The target is a Type II toxin-antitoxin system RelE/ParE family toxin.

Target sequence: MPRHKDVVFVGSALRDLRAFPEDARRAAGFQLDLLQQGEQPYDCRSVKTIGPGVFEIRIHEDSGAFRVFYVVRRPAVIYVLHAVRKTTRKTEARDIELARARYQEAGSRHD

Starting binder sequence: MSLVEKMMKFVREAGFKKRRRRKFLKRLRIIANWEKRYGPTKTDKKMLEKEFKEIKKMAENPDDDD

All structures and effects on binding here are computed predictions, presumably sensible estimates but not measurements.

## Round 1: R27->A

Binder R27, on helix 2, lies against target E39, forms a salt bridge with it and hydrogen bonds to the backbone of target Q40. With R27->A, predicted binding is greatly reduced, and the binder can no longer be placed reliably. Alanine probably fails because it has neither the charge nor the reach for these contacts. The starting design remains the running best.

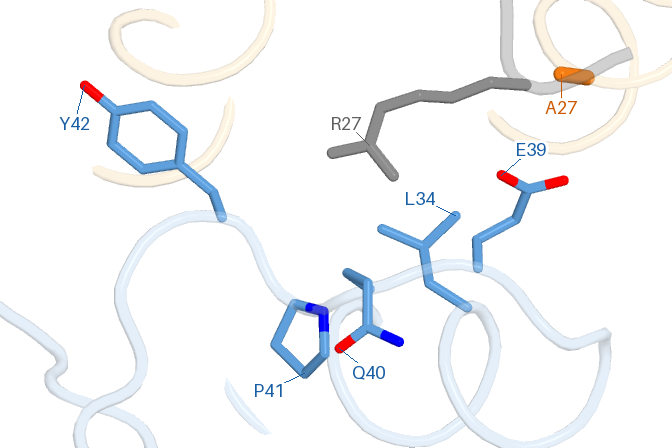
R27->A near target E39 and Q40, with the old side chain in gray, the new one in orange and target residues in blue. Each close-up shows one of several predicted models, with close polar atoms joined by dashes; only those that persist from model to model count as bonds in the text.

## Round 2: I30->W

I30->W enlarges a helix 2 side chain that rests against target Q37. Predicted affinity falls sharply, and the mutation is dropped. No dependable binding arrangement emerges, which suggests that the indole ring is too big for the space isoleucine fills.

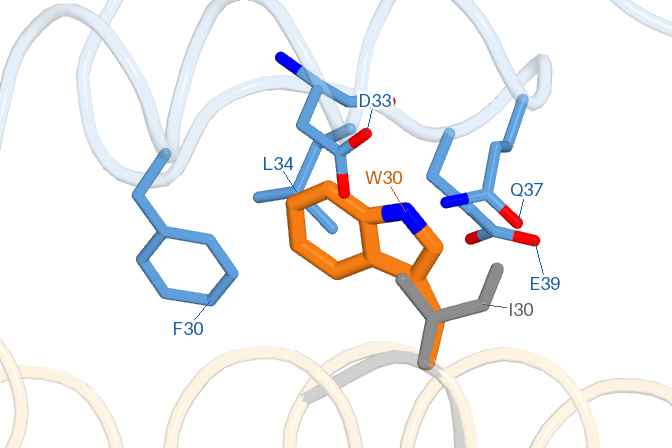
I30->W, laid onto the earlier design's pose, near target D33, L34 and Q37.

## Round 3: P40->D

Binder P40, in the loop between helices 2 and 3, only grazes target R26. P40->D brings a large predicted loss, so proline stays. Although aspartate could in principle pair with that arginine, the binder's position becomes uncertain. The charge may be poorly suited to this spot, or it may alter the loop's shape.

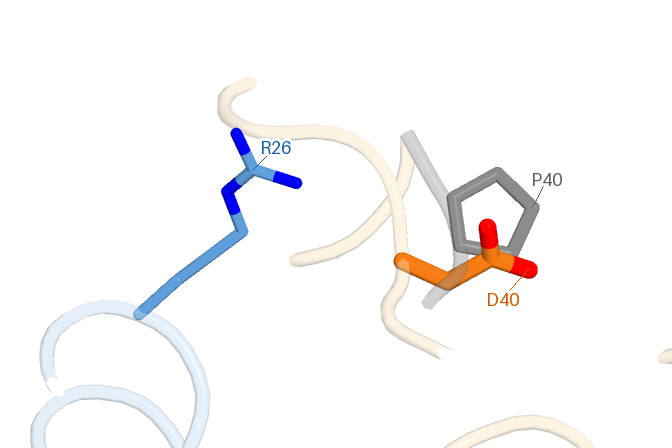
P40->D beside target R26.

## Round 4: R27->Y

R27->Y puts an aromatic ring in place of the arginine that holds target E39 and Q40. It is predicted to destabilize the complex severely and is set aside. The modelled placement is too doubtful to read contacts from. Tyrosine offers bulk and a hydrogen bond donor, but these apparently cannot replace a salt bridge.

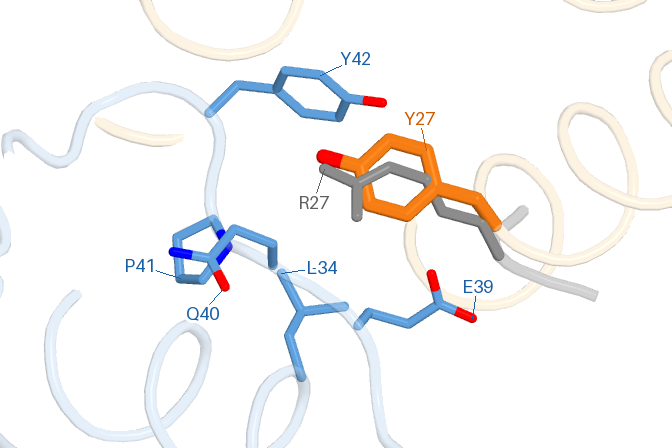
R27->Y near target E39, Q40 and Y42.

## Round 5: R27->I

R27->I trades the same partner of target E39 and Q40 for a branched hydrocarbon. Predicted binding is much reduced, leaving the running best as it was. The binder finds no convincing position, probably because isoleucine can satisfy neither the carboxylate nor the backbone carbonyl.

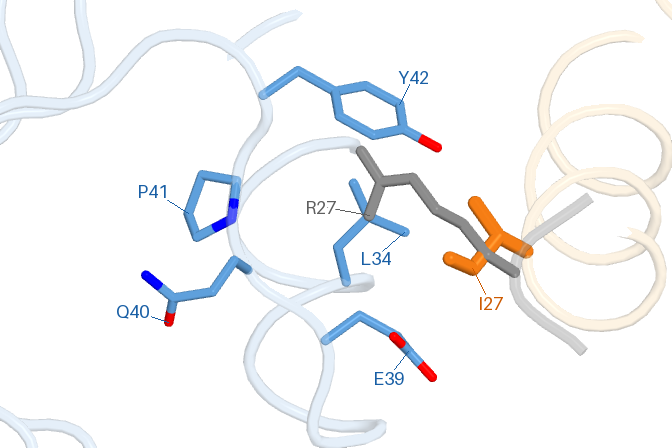
R27->I near target L34, E39 and Q40.

## Round 6: I31->M

Binder I31, on helix 2, sits against the rings of target F30 and Y42, and I31->M keeps the position hydrophobic. Predicted affinity falls, and isoleucine is retained. The variant's binding geometry is uncertain. A compact, branched side chain may fit here better than a long, flexible one.

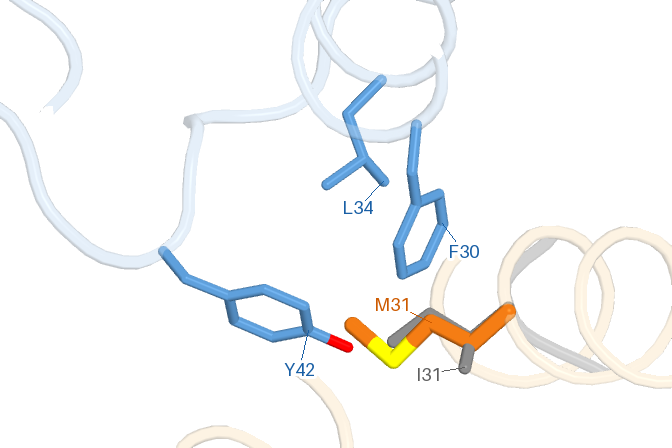
I31->M with target F30, L34 and Y42.

## Round 7: K26->R

K26->R keeps the positive charge of a helix 2 residue that just brushes target Q37 and E39. Predicted binding is improved, and this becomes the running best. Binder R26 hydrogen bonds to the backbone of target Q37 and forms a salt bridge with target E39, probably because its longer, forked side chain can reach both. Elsewhere, binder M47 gains contact with target D43, while the backbone of binder Y38 loses its hydrogen bond to target R26.

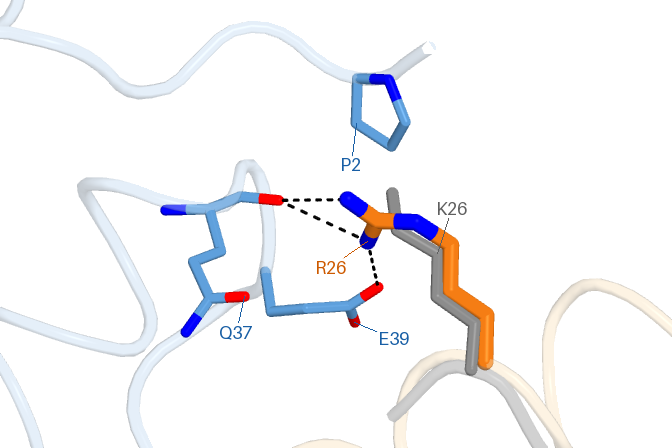
K26->R near target Q37 and E39.

## Round 8: M47->H

Binder M47, on helix 3, now touches target Y42 and D43. M47->H is predicted to stabilize the complex and joins K26->R in the running best. Histidine keeps only the contact with target Y42. Its ring might suit the tyrosine, but the contacts do not explain the gain.

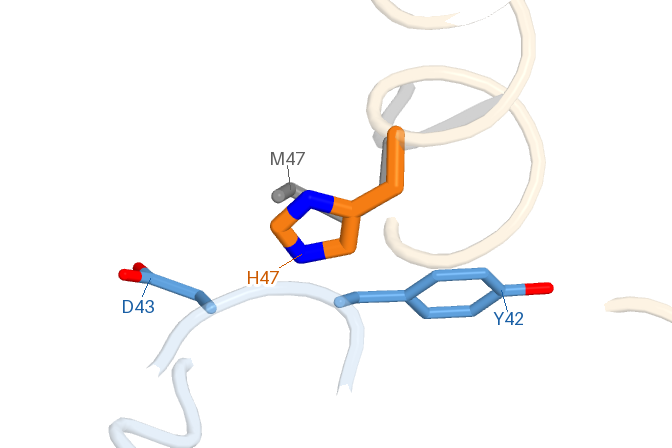
M47->H beside target Y42 and D43.

## Round 9: T43->N

T43->N changes a helix 3 residue that leans on target E61 in the running best. Predicted binding is essentially unchanged, so threonine stays. Asparagine instead hydrogen bonds to the backbone of target H60, plausibly an exchange of similar value.

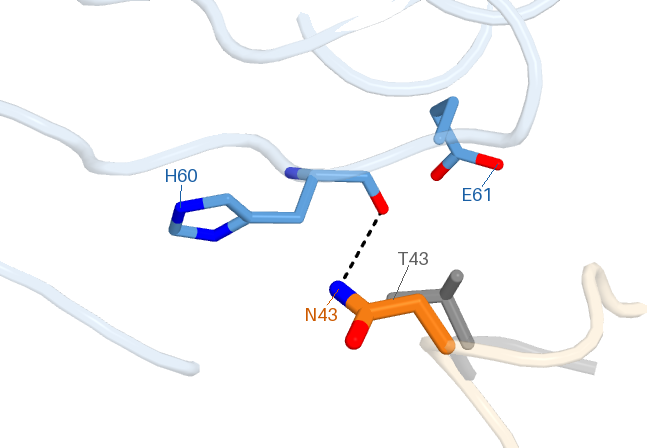
T43->N beside target H60 and E61.

## Round 10: P40->L

P40->L replaces the binder's loop proline, which by now has no lasting contact with the target. Predicted affinity rises, and the mutation is carried forward. Leucine settles against target F30, and neighboring binder T41 now touches target D23 and A27 and hydrogen bonds to target E61. Binder I31 and L48 lose contact with target Y42. Given the result with aspartate, the benefit likely comes from hydrophobic contact and a reseated loop, more than from simply removing proline.

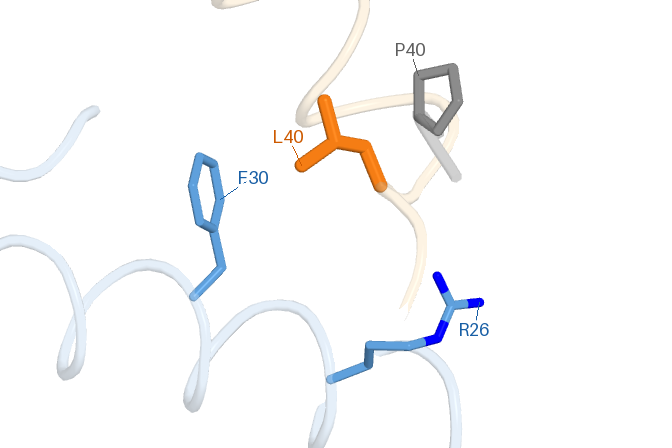
P40->L near target R26 and F30.

## Round 11: D44->M

Binder D44, on helix 3, touches target F30 and hydrogen bonds to target Q31, but lies near the like charge of target E61. D44->M makes little difference to predicted affinity and is not kept. Methionine contacts target A27 and F30, while binder T41 loses its contact with that alanine. Relief of repulsion may be offset by the lost hydrogen bond.

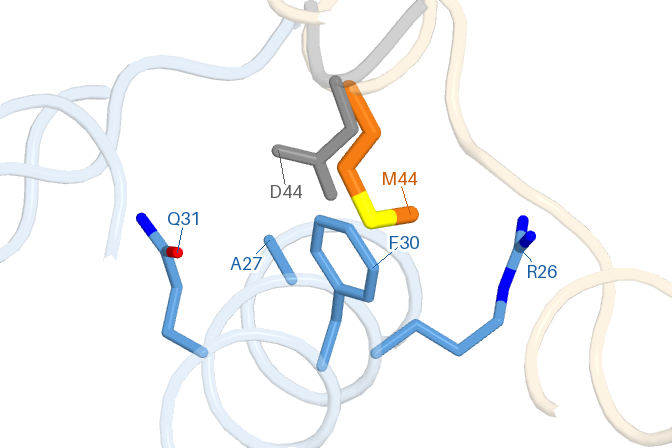
D44->M near target A27, F30 and Q31.

## Round 12: I31->W

I31->W places a large ring where the binder's isoleucine meets target F30. The result is a large predicted loss, and the running best stands. Tryptophan reaches both target F30 and Y42, and binder I30 picks up target L34. However, binder L40 leaves target F30, and binder T41 leaves target D23 and A27. The added bulk seems to push the loop away, costing more than the new contacts provide.

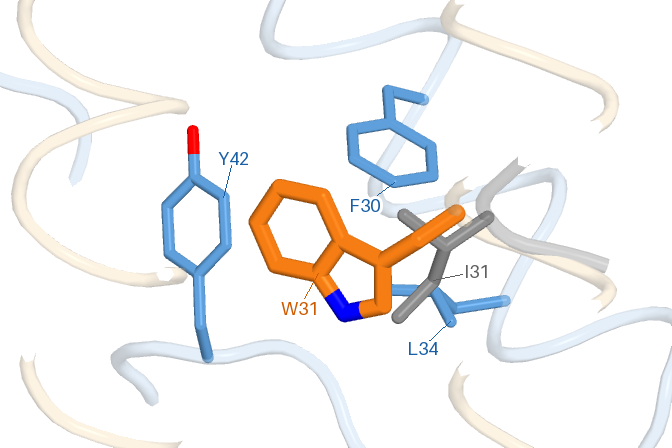
I31->W with target F30, L34 and Y42.

## Round 13: H47->Q

H47->Q substitutes an amide for the binder ring that lies against target Y42. Predicted binding holds about level, and histidine is retained. Glutamine makes the same contact, suggesting that an aromatic side chain is not required.

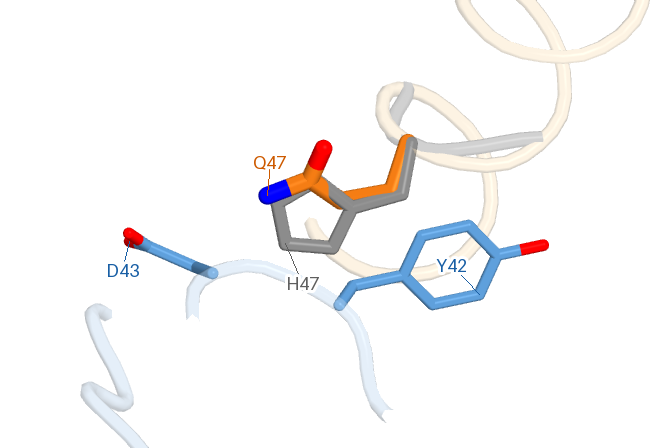
H47->Q beside target Y42 and D43.

## Round 14: R27->N

R27->N shortens and neutralizes the binder side chain that engages target E39 and the backbone of target Q40. Predicted affinity falls steeply, so arginine stays. Asparagine still touches and hydrogen bonds to target E39, but the salt bridge and backbone bond are gone. Binder D44 also loses its hydrogen bond to target Q31, and binder E51 its hold on target Y42. A neutral hydrogen bond appears insufficient to anchor this region.

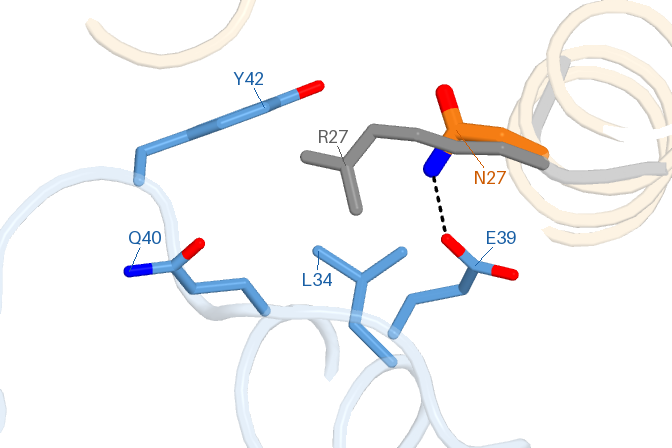
R27->N near target E39, Q40 and Y42.

## Round 15: H47->M

H47->M returns the binder's contact with target Y42 to its starting residue. There is no clear predicted gain or loss, and the running best keeps histidine. Methionine also rests on the tyrosine, while binder D44 loses its hydrogen bond to target Q31. Histidine's advantage in round 8 may depend on the surrounding sequence, which now includes P40->L.

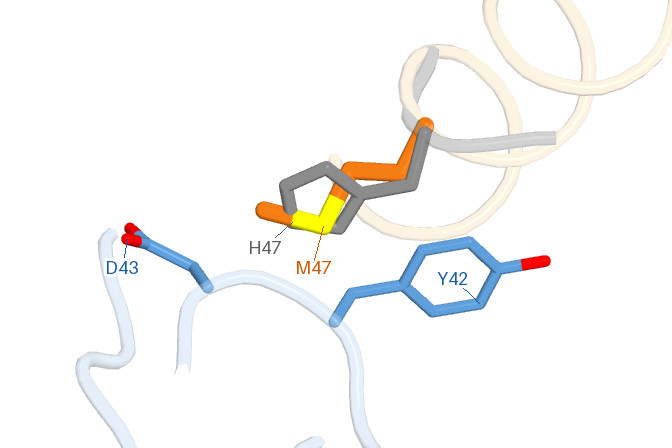
H47->M beside target Y42 and D43.

## Round 16: R27->I

R27->I again removes the arginine bound to target E39 and Q40, this time with binder R26 also paired to that glutamate. Predicted binding is greatly reduced, and the mutation is discarded. The complex has no trustworthy geometry, so the neighboring arginine apparently cannot stand in for binder R27.

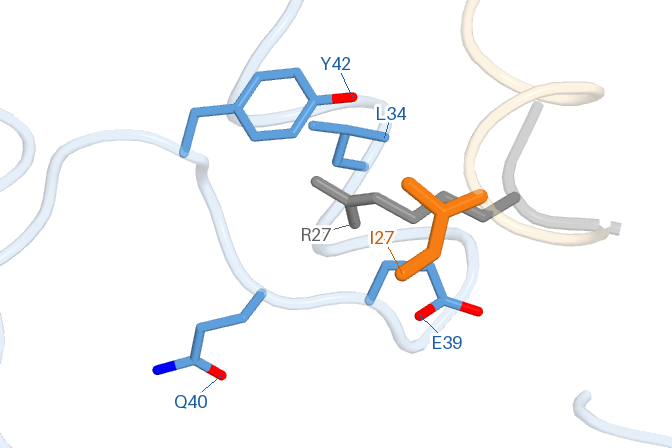
R27->I with target L34, E39 and Q40.

## Round 17: D44->V

D44->V puts a small hydrophobic residue in place of the binder aspartate that contacts target F30 and Q31 near target E61. Predicted affinity stays about the same, and the mutation is not adopted. Valine keeps the contact with target F30, and binder T43 comes to rest against target H60. As with methionine, losing both a hydrogen bond and a repulsion may roughly cancel out.

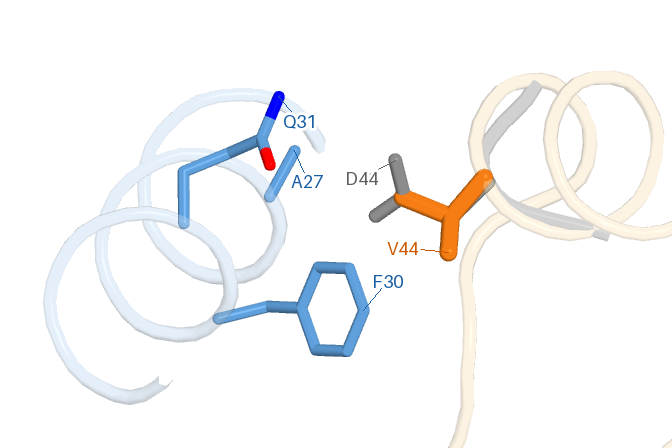
D44->V near target A27, F30 and Q31.

## Round 18: R27->D

R27->D reverses the charge of the binder residue facing target E39 and Q40. It is predicted to destabilize the complex strongly and is not kept. No reliable binding mode remains, probably because aspartate gives up the arginine's bonds and also repels the glutamate.

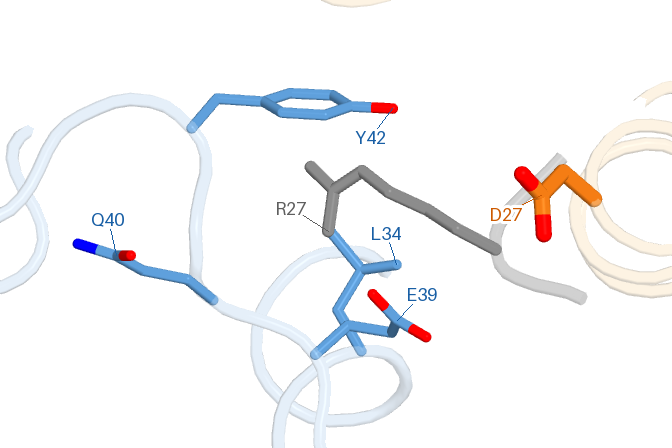
R27->D near target E39 and Q40.

## The overall best design

The best design is the one from round 10, carrying K26->R/P40->L/M47->H. Its predicted binding is greatly improved over the start, and its interface is modelled with confidence.

Final binder sequence: MSLVEKMMKFVREAGFKKRRRRKFLRRLRIIANWEKRYGLTKTDKKHLEKEFKEIKKMAENPDDDD

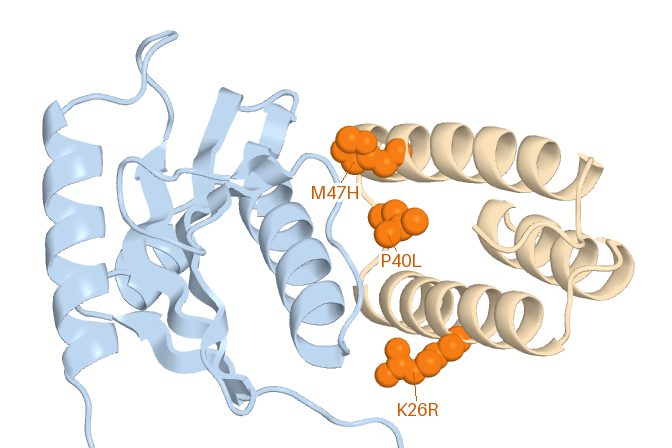
The final complex, with the target in pale blue, the binder in pale orange and the side chains of K26->R/P40->L/M47->H as orange spheres.

## What this target wants

Most clearly, the predictions favor arginine at binder position 27, where it pairs with target E39 and reaches the backbone of target Q40. Small, aromatic, branched, neutral polar and acidic replacements all bring large predicted losses. Arginine is also preferred to lysine at binder position 26, engaging target Q37 and E39.

Around target F30, the predictions favor closely fitted hydrophobic side chains: isoleucine at binder position 31 and leucine at 40, with binder T41 lying against the target alongside. Binder I30 covers target Q37. Binder W34 meets target G29, F30 and D33, and binder Y38 and G39 meet target R26, though these binder residues are not varied here. The mutations to avoid are tryptophan at binder position 30 or 31, methionine at 31 and aspartate at 40.

Binder helix 3 is more tolerant. Position 43 accepts threonine or asparagine, and 44 accepts aspartate, methionine or valine. At 47, which shares target Y42 with binder E51, histidine, glutamine and methionine give similar predicted binding once binder L40 is in place.